A histidine sits among the helices of this binding site, with a hydrophobic patch of phenylalanines and valine to one side and a pair of glutamates to the other. The site belongs to a DUF4148 domain-containing protein from Stenotrophomonas, and the binder was a helical miniprotein of 80 residues. Every gain, loss or lack of change described here was estimated by computation, as was every structure, and nothing was measured.

Target sequence: MRNINMRYFMTKLVITSALLIGSGSAVAQGGGAAQFGALGGTHAGNALACGATPEQAAKLRASHKAQAKTVFGAEAGFDQAYDTAEAQTQKKITDAWKKGQYKPTSEVCSELMKQVRS

Starting binder: SDFINFLKNFVKFLNKLPDPDYALKFFKLYVSYLQDPVEKALAKRLYDFAEEKRDFHKSPEFLEEAEKLFEEIEEIEENA

Computed backbone of the complex, before any changes:
């Protein structure tokens, strides 16, 4: 049994669940809807922390959901799974940012603000 | 691993996107979120291959490169 792998996995889960879903952590174990809902919340949460307005963040969320729906929209319960994961992830990121526990890198903000303005 | 499983779903997602410029920007954004340097380097390798190709997300060459990367990661994890 690989006990070291389990501790490594738990460490990565804590880090990614607080900030990002992009590591392929256990947070991404849901269907496509949940995985990509969490990614959408990551976009919106980081955009707000980068200085985007609530309106800009909402447009980014809507755009990402539309794209994810083209891929995963046939799954039963897509909207509910996506929206739940999106809201939870956005809240985790914005709460961490407001508490000073997280700040997007300049790389993240640069890429996000390009998409928000386009 | 969870990283490889998500990356596989992410490649499937990119493959279905209609706009290659949006797909590439989205891929770059995903790489920017990664904080683990090993995971970031692996995803960046695939992104760099994709950046060289127009319509990369639907190309057989990109999908083949992605599959090679998945196999390499799985072999490393099985031998660890």
């Amino acid at each position: 049994m690989r006990n070291i792998n389990m501790r490594y996995f738990m460490t990565k889960l804590v880090i990614t669940s607080a900030l990002l879903i992009g590591s392929g952590s256990a947070v991404a174990q849901g269907g496509g809807a949940a995985q990509f809902g969490a990614l959408g919340g990551t976009h919106a949460g980081n955009a707000l922390a980068c200085g985007a307005t609530p309106e800009q963040a909402a447009k980014l969320r809507a755009s990402h959901k539309a794209q994810a729906k083209t891929v995963f929209g046939a799954e039963a319960g897509f909207d509910q799974a996506y929206d739940t994961a999106e809201a939870q992830t956005q809240k985790k990121i914005t709460d961490a940012w407001k508490k000073g526990q997280y700040k997007p890198t300049s790389e993240v903000c640069s890429e996000l603000m390009k998409q928000v303005r386009s | 691993s969870d990283f490889i499983n998500f990356l596989k779903n992410f490649v499937k997602f990119l493959n279905k996107l209609p706009d290659p410029d949006y797909a590439l920007k989205f891929f770059k954004l995903y790489v920017s979120y990664l904080q683990d340097p090993v995971e970031k380097a692996l995803a960046k390798r695939l992104y760099d291959f994709a950046e060289e190709k127009r319509d990369f997300h639907k190309s057989p060459e990109f999908l083949e490169e992605a599959e090679k990367l998945f196999e390499e990661i799985e072999e490393i994890e099985e031998n660890a």

Each candidate was made from the best design so far and compared with it. Substitutions always refer to the binder, and they were carried forward only where stated.

## Candidate 1: S32L

Ser32, on the binder's second helix, rested against target Glu107 and Val108. With leucine there, the design was predicted to bind better, and S32L was kept. Leu32 met the same two residues, probably covering the valine and the glutamate's carbon stem more fully. The pose shifted, bringing binder Lys25 to target Gln115 and breaking the salt bridge from binder Lys40 to target Glu107.

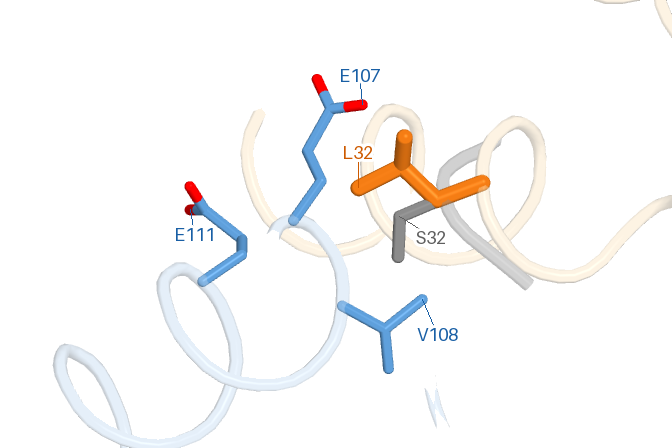
S32L beside target Glu107, Val108 and Glu111, with the old side chain gray, the new one orange and target residues blue. The close-ups each come from a single predicted structure, whose polar contacts are dashed; the text follows the consensus of the predictions, so the two can differ.

## Candidate 2: F13A

In the first helix, binder Phe13 lay against target Phe36, Gln67, Ala68, Val71 and Phe72. Cutting it back to alanine brought a large predicted loss. Ala13 reached only Phe36, and in the shifted pose binder Phe6 and Phe10 both left that ring. A methyl group apparently could not fill this broad, mostly hydrophobic patch.

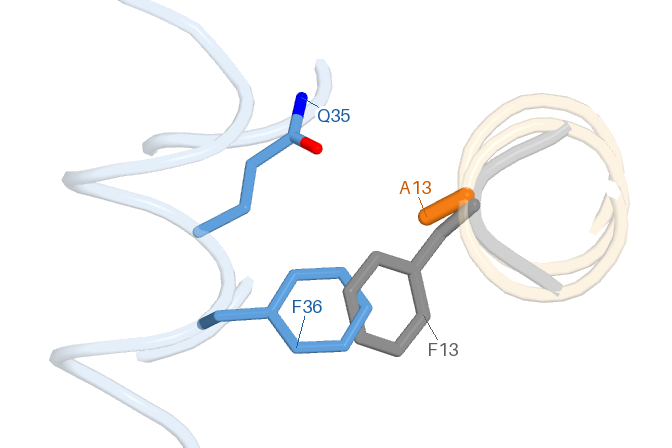
F13A with target Gln35 and Phe36, the old binder overlaid on the new pose.

## Candidate 3: L29F

Leu29 of the binder's second helix touched target His43, Glu111 and Leu112. The phenylalanine version scored below the best design so far. The ring kept all three partners, but the binder moved and its Tyr22 lost a hydrogen bond to target Ser63, suggesting that the extra bulk was accommodated at a cost elsewhere.

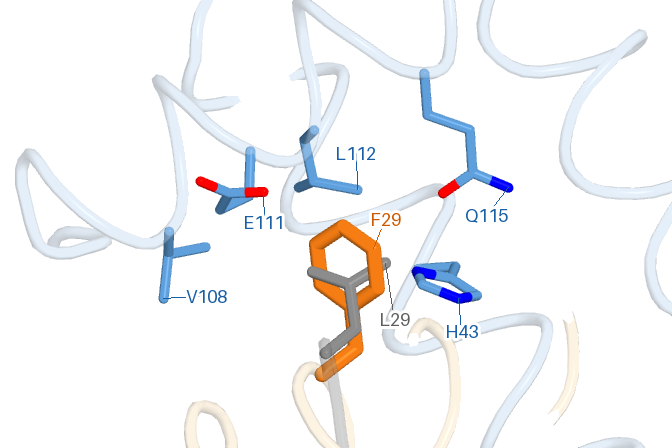
L29F among target His43, Val108, Glu111, Leu112 and Gln115.

## Candidate 4: Y30M and Q35L

Neither binder Tyr30, in the second helix, nor binder Gln35, in the following loop, had a lasting contact with the target. Replacing both gave a predicted loss. Met30 reached target Leu39 and Leu35 reached target Arg7, while binder Phe6 left target Gln35 and Phe36 for Val14 and Ile15. That displacement of the first helix may explain the result, though neither substitution can be blamed alone.

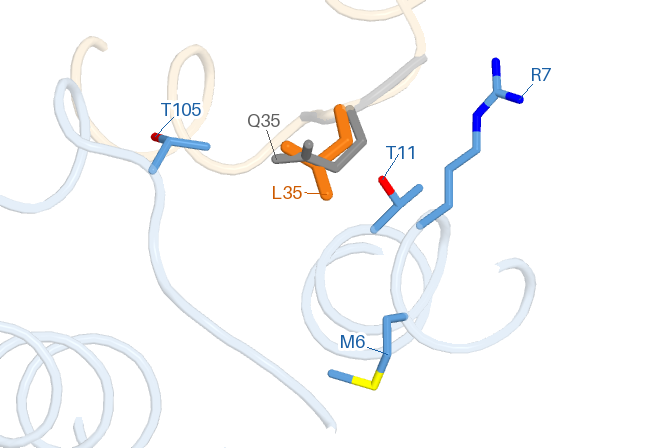
Q35L with target Met6, Arg7, Thr11 and Thr105, the old binder overlaid on the new pose.

## Candidate 5: L29H

Histidine was next put in place of binder Leu29, against target His43, Glu111 and Leu112. This candidate was predicted to bind far worse. His29 stayed on His43 and Leu112 and hydrogen-bonded to target Gln115, but lost Glu111. Together with L29F, this suggests that the spot suits a branched aliphatic side chain better than a ring, particularly a polar one that is costly to bury.

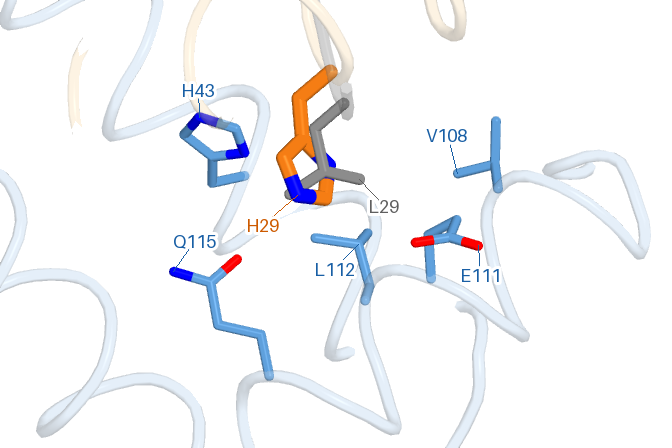
L29H with target His43, Glu111, Leu112 and Gln115 around it.

## Candidate 6: E39N

Glu39, on the binder's third helix, formed a salt bridge with target Lys12. With asparagine, the design scored far below the best design so far. The variant could not be placed reliably on the target, so its contacts are unknown. Loss of the charge pair is one possible cause, and asparagine's poor fit in helices is another.

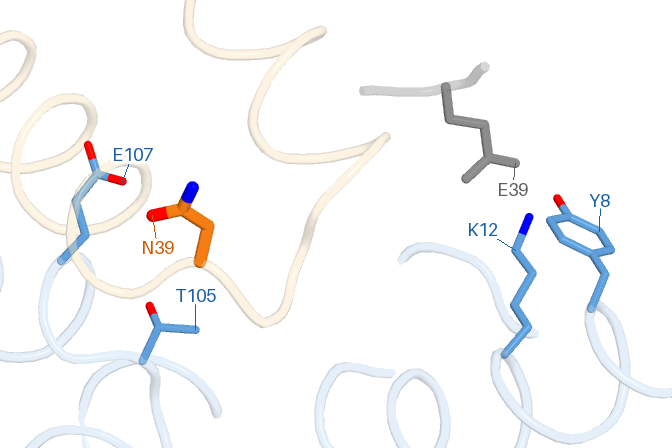
E39N with target Tyr8, Lys12, Thr105 and Glu107, the variant overlaid on the earlier design's pose.

## Candidate 7: Y33W

Late in the second helix, binder Tyr33 contacted target Leu39, Thr42, His43 and Val108 and hydrogen-bonded to the histidine. Tryptophan left predicted binding about the same. In a shifted pose, Trp33 gave up Val108 and the hydrogen bond but added target Ile21, Gly22 and Ser23. The wider surface may have offset what was lost.

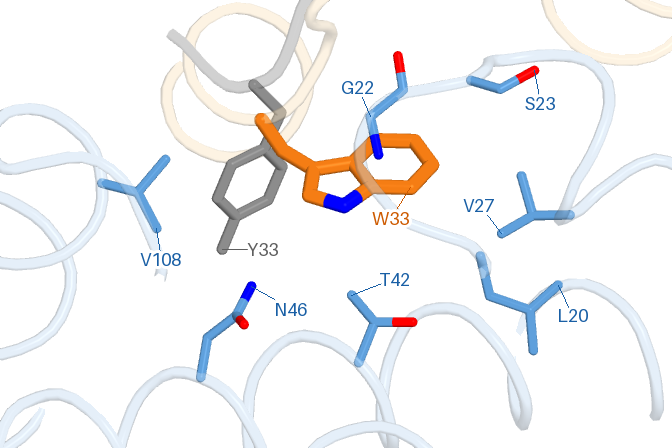
Y33W near target Leu20, Gly22, Ser23, Thr42 and Val108.

## Candidate 8: K25N

Binder Lys25, in the second helix, leaned on target Gln115. The asparagine candidate scored about level with the best design so far. Asn25 hydrogen-bonded to target Glu111 and Gln115, but such bonds often just replace bonds to water, which may be why they added little.

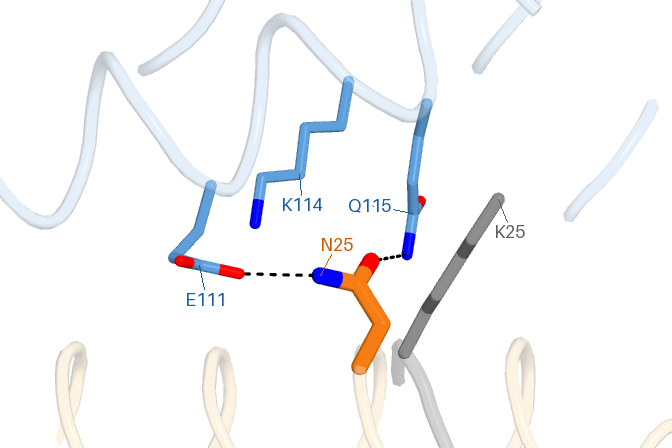
K25N facing target Glu111, Lys114 and Gln115.

## Candidate 9: D2P and F10M

Both substitutions fell in the binder's first helix, where Asp2 had no regular partner and Phe10 touched target Phe36 and Leu39. The pair produced a predicted gain and was carried forward. Pro2 settled on target Ala28, Met10 kept Phe36, and binder Phe6 picked up target Leu39. Proline is well tolerated at the start of a helix, and flexible methionine may have eased packing, but their contributions were not separated.

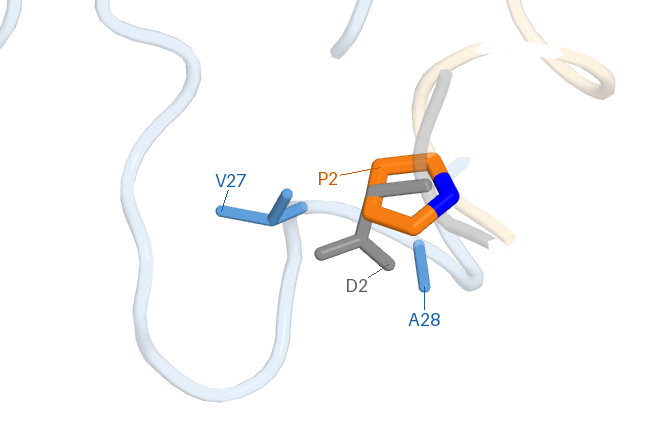
D2P with target Val27 and Ala28, the old binder overlaid on the new pose.

## Candidate 10: F26S and Y33S

Two aromatic residues of the binder's second helix became serine. Phe26 had touched target His43, Leu60, His64 and Gln115, while Tyr33 had covered target Leu39, Thr42, His43, Asn46 and Val108. Predicted binding was essentially unchanged. Ser26 held no consistent contact and Ser33 only grazed the target, so the contacts do not explain why so much surface could go. Opposing effects can hide within a pair.

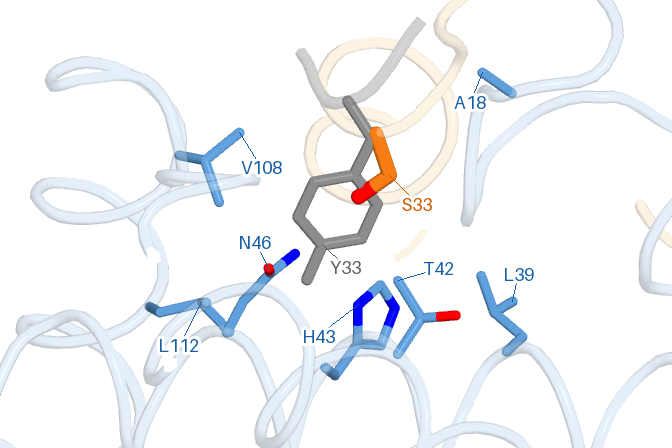
Y33S near target Leu39, Thr42, His43, Asn46 and Val108.

## Candidate 11: F26Y

This substitution added a hydroxyl to binder Phe26, which lay among target His43, Leu60, His64 and Gln115. There was no clear predicted gain or loss. Tyr26 kept all but Gln115 and formed no hydrogen bond to the target, so it seems to have behaved much like the original ring.

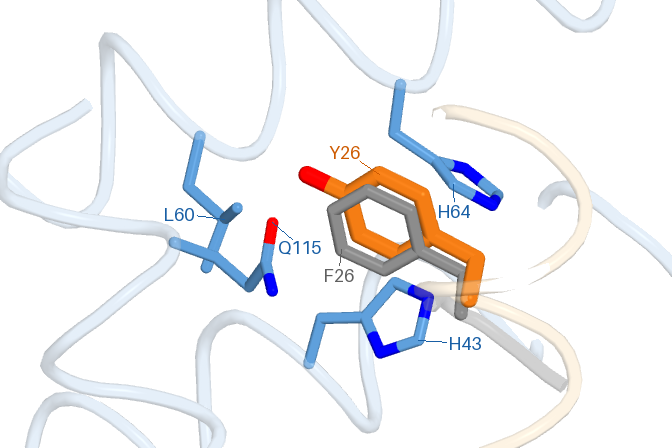
F26Y among target His43, Leu60, His64 and Gln115.

## Candidate 12: N5D and K25S

Binder Asn5, in the first helix, only brushed target Ala28 and Gln35, and binder Lys25 lay against target Gln115. Changing both left the design scoring about where it had been. Asp5 remained a marginal contact with Gln35, while Ser25 hydrogen-bonded to target Glu111 and Gln115 in a shifted pose. As with K25N, polar bonds here appeared to offer little net benefit.

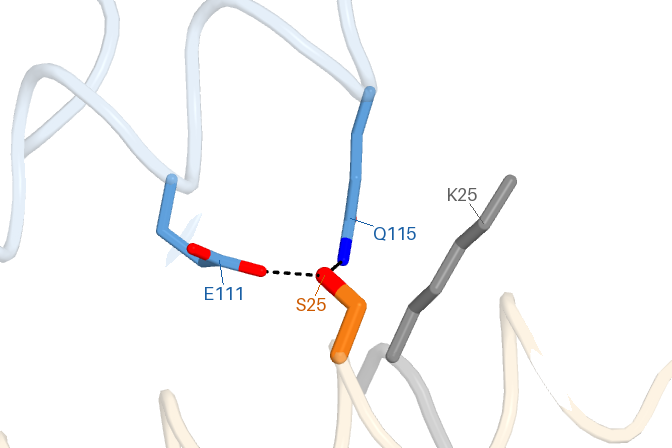
K25S next to target Glu111 and Gln115.

## Candidate 13: L17F and L32F

Leu17, in the loop after the binder's first helix, touched target Gln67 and Val71, and binder Leu32 touched target Glu107 and Glu111. With phenylalanine at both positions, the design was predicted to bind worse. Phe17 added target Thr70 and Phe32 kept the same partners, while binder Tyr22 lost its hydrogen bond to the backbone of target His64. Either ring might have been too bulky.

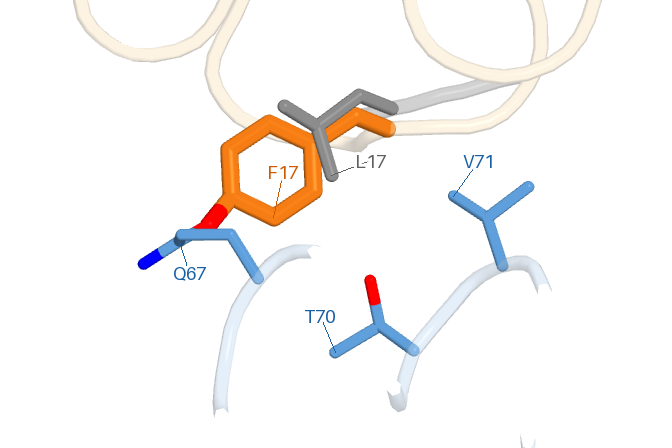
L17F against target Gln67, Thr70 and Val71.

## Candidate 14: Y22W

Early in the second helix, binder Tyr22 rested on target Gln67 and hydrogen-bonded to target Ser63 and the backbone of His64. Tryptophan gave a predicted loss. Trp22 retained only the Gln67 contact, and the pose shifted. The tyrosine hydroxyl probably supplied polar contacts that the larger indole could not reproduce.

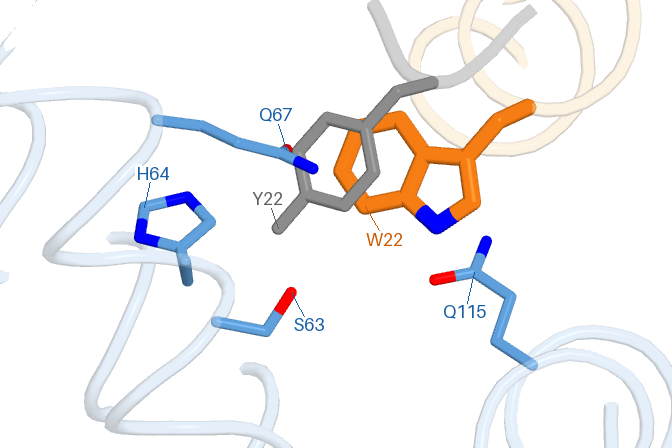
Y22W with target Ser63, His64, Gln67 and Gln115.

## Candidate 15: F26S

Here serine replaced binder Phe26 on its own, removing the ring from target His43, Leu60, His64 and Gln115. The candidate scored above the best design so far and took its place. Ser26 hydrogen-bonded to target His43, and as the pose shifted, binder Tyr22 traded its earlier hydrogen bonds for a new one to target His64. A small polar residue may let the helix sit better against these histidines. Candidate 10 differed from this one only by Y33S, which suggests that losing Tyr33 had cancelled the benefit there.

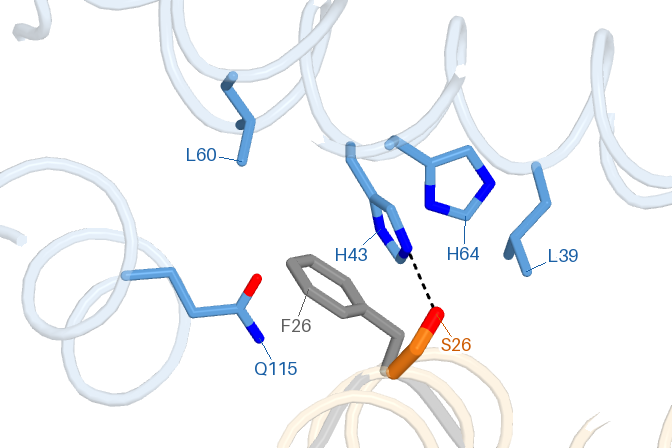
F26S among target Leu39, His43, Leu60, His64 and Gln115.

## Candidate 16: L17Y

Binder Leu17, still against target Gln67 and Val71, became tyrosine. The result was a predicted loss. Like Phe17 earlier, Tyr17 added target Thr70, and binder Tyr22 again lost a hydrogen bond to target His64. An aromatic ring in this loop may disturb the neighbouring contacts by more than its extra reach is worth.

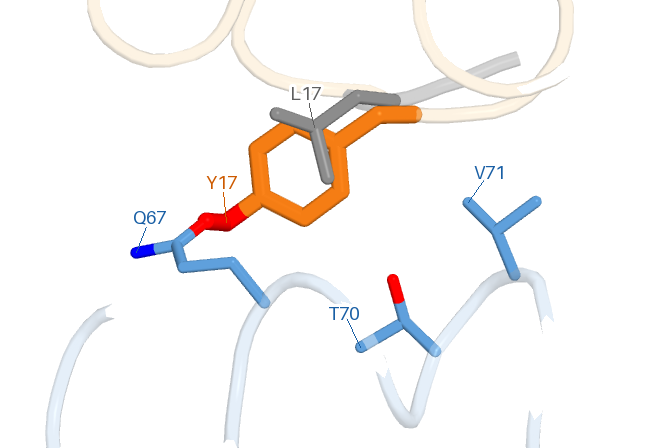
L17Y beside target Gln67, Thr70 and Val71.

## Candidate 17: N9S

Asn9 of the binder's first helix hydrogen-bonded to target Gln35 and touched target Phe72. The serine variant was predicted to bind about equally well. Ser9 preserved both interactions, so either small polar side chain seemed able to do the job.

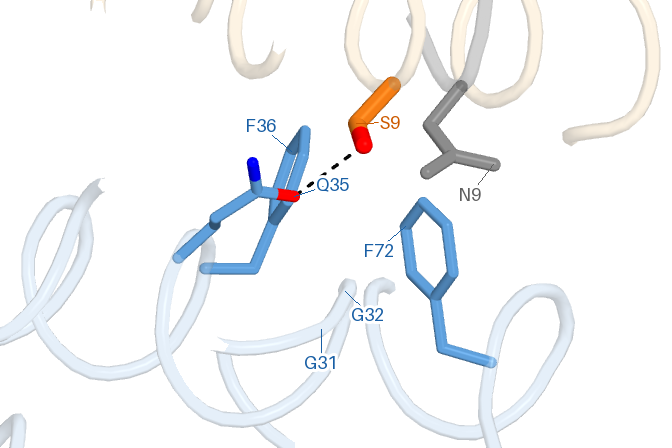
N9S near target Gly31, Gly32, Gln35, Phe36 and Phe72.

## Candidate 18: F6H

Binder Phe6, also in the first helix, lay over target Gln35 and Phe36. Histidine there brought a large predicted loss. His6 touched target Ser23 and Gln35, with a backbone hydrogen bond to the latter, but left Phe36. The pose moved, and binder Ser26 lost its bond to target His43. A polar ring was probably a poor partner for the target's phenylalanine.

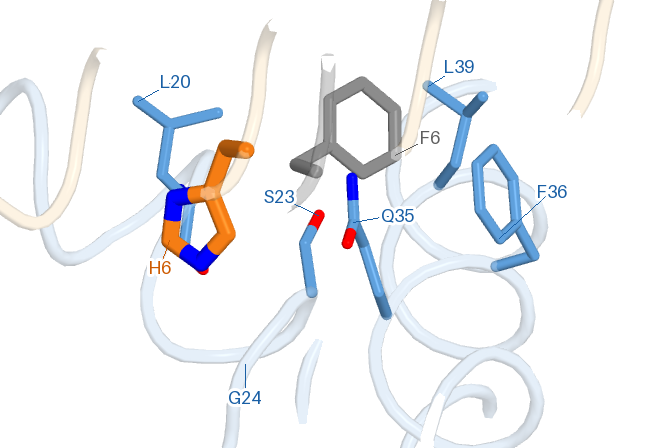
F6H with target Leu20, Ser23, Gln35, Phe36 and Leu39.

## Candidate 19: F3M

Phe3, near the start of the binder's first helix, made no persistent contact with the target. Methionine scored about the same. It found no steady partner either, consistent with a position outside the interface.

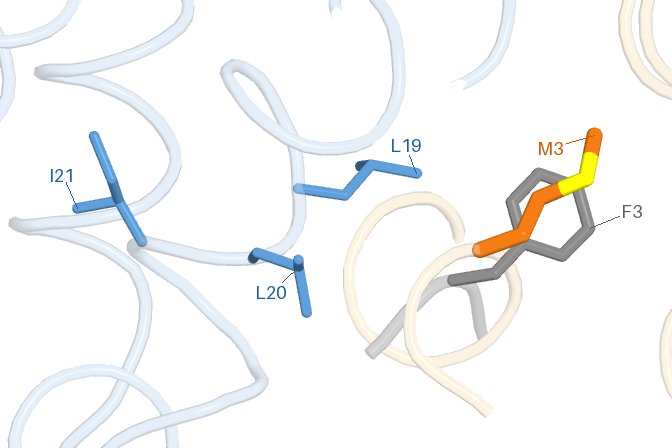
F3M shown with target Leu19, Leu20 and Ile21.

## The final design and what the target wants

The best design overall was candidate 15, which carried D2P, F10M, F26S and S32L. It was predicted to bind far better than the starting binder, and its interface was modelled with confidence.

Final binder: SPFINFLKNMVKFLNKLPDPDYALKSFKLYVLYLQDPVEKALAKRLYDFAEEKRDFHKSPEFLEEAEKLFEEIEEIEENA

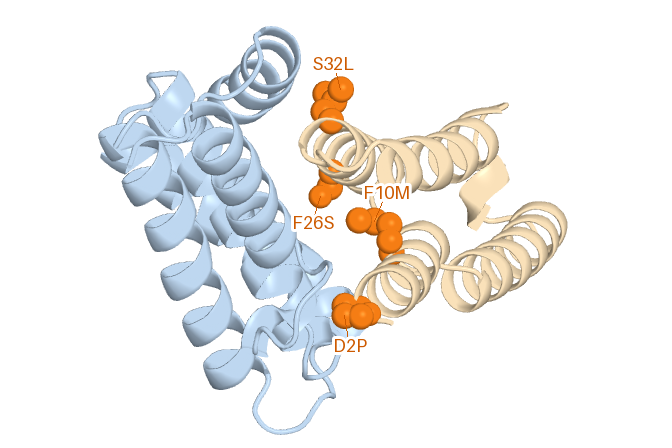
The whole final complex, with the target pale blue, the binder pale orange and side chains that differ from the start as orange spheres.

On the binder's first helix, the predictions favored phenylalanine at positions 6 and 13, both meeting target Phe36 and the latter also covering target Val71 and Phe72. Binder position 9 accepted asparagine or serine as a partner for target Gln35, and Pro2 and Met10 were favored as a pair. In the following loop, leucine was preferred at position 17.

On the second helix, they favored leucines at 29 and 32 against the target stretch from Glu107 to Leu112, a tyrosine at 22 bonding near target His64, and a serine at 26 beside target His43. Binder position 33 appeared to benefit from a large aromatic residue, whether tyrosine or tryptophan, while positions 3, 5 and 25 tolerated the changes tried.

The predictions argued most strongly against shrinking binder Phe13, putting histidine at 6 or 29, or exchanging Glu39 for asparagine. They also disfavored aromatic rings at 17 and 29 and tryptophan at 22. Extra bulk or an extra hydrogen bond was not enough by itself to improve predicted binding, particularly when contacts elsewhere were lost along the way.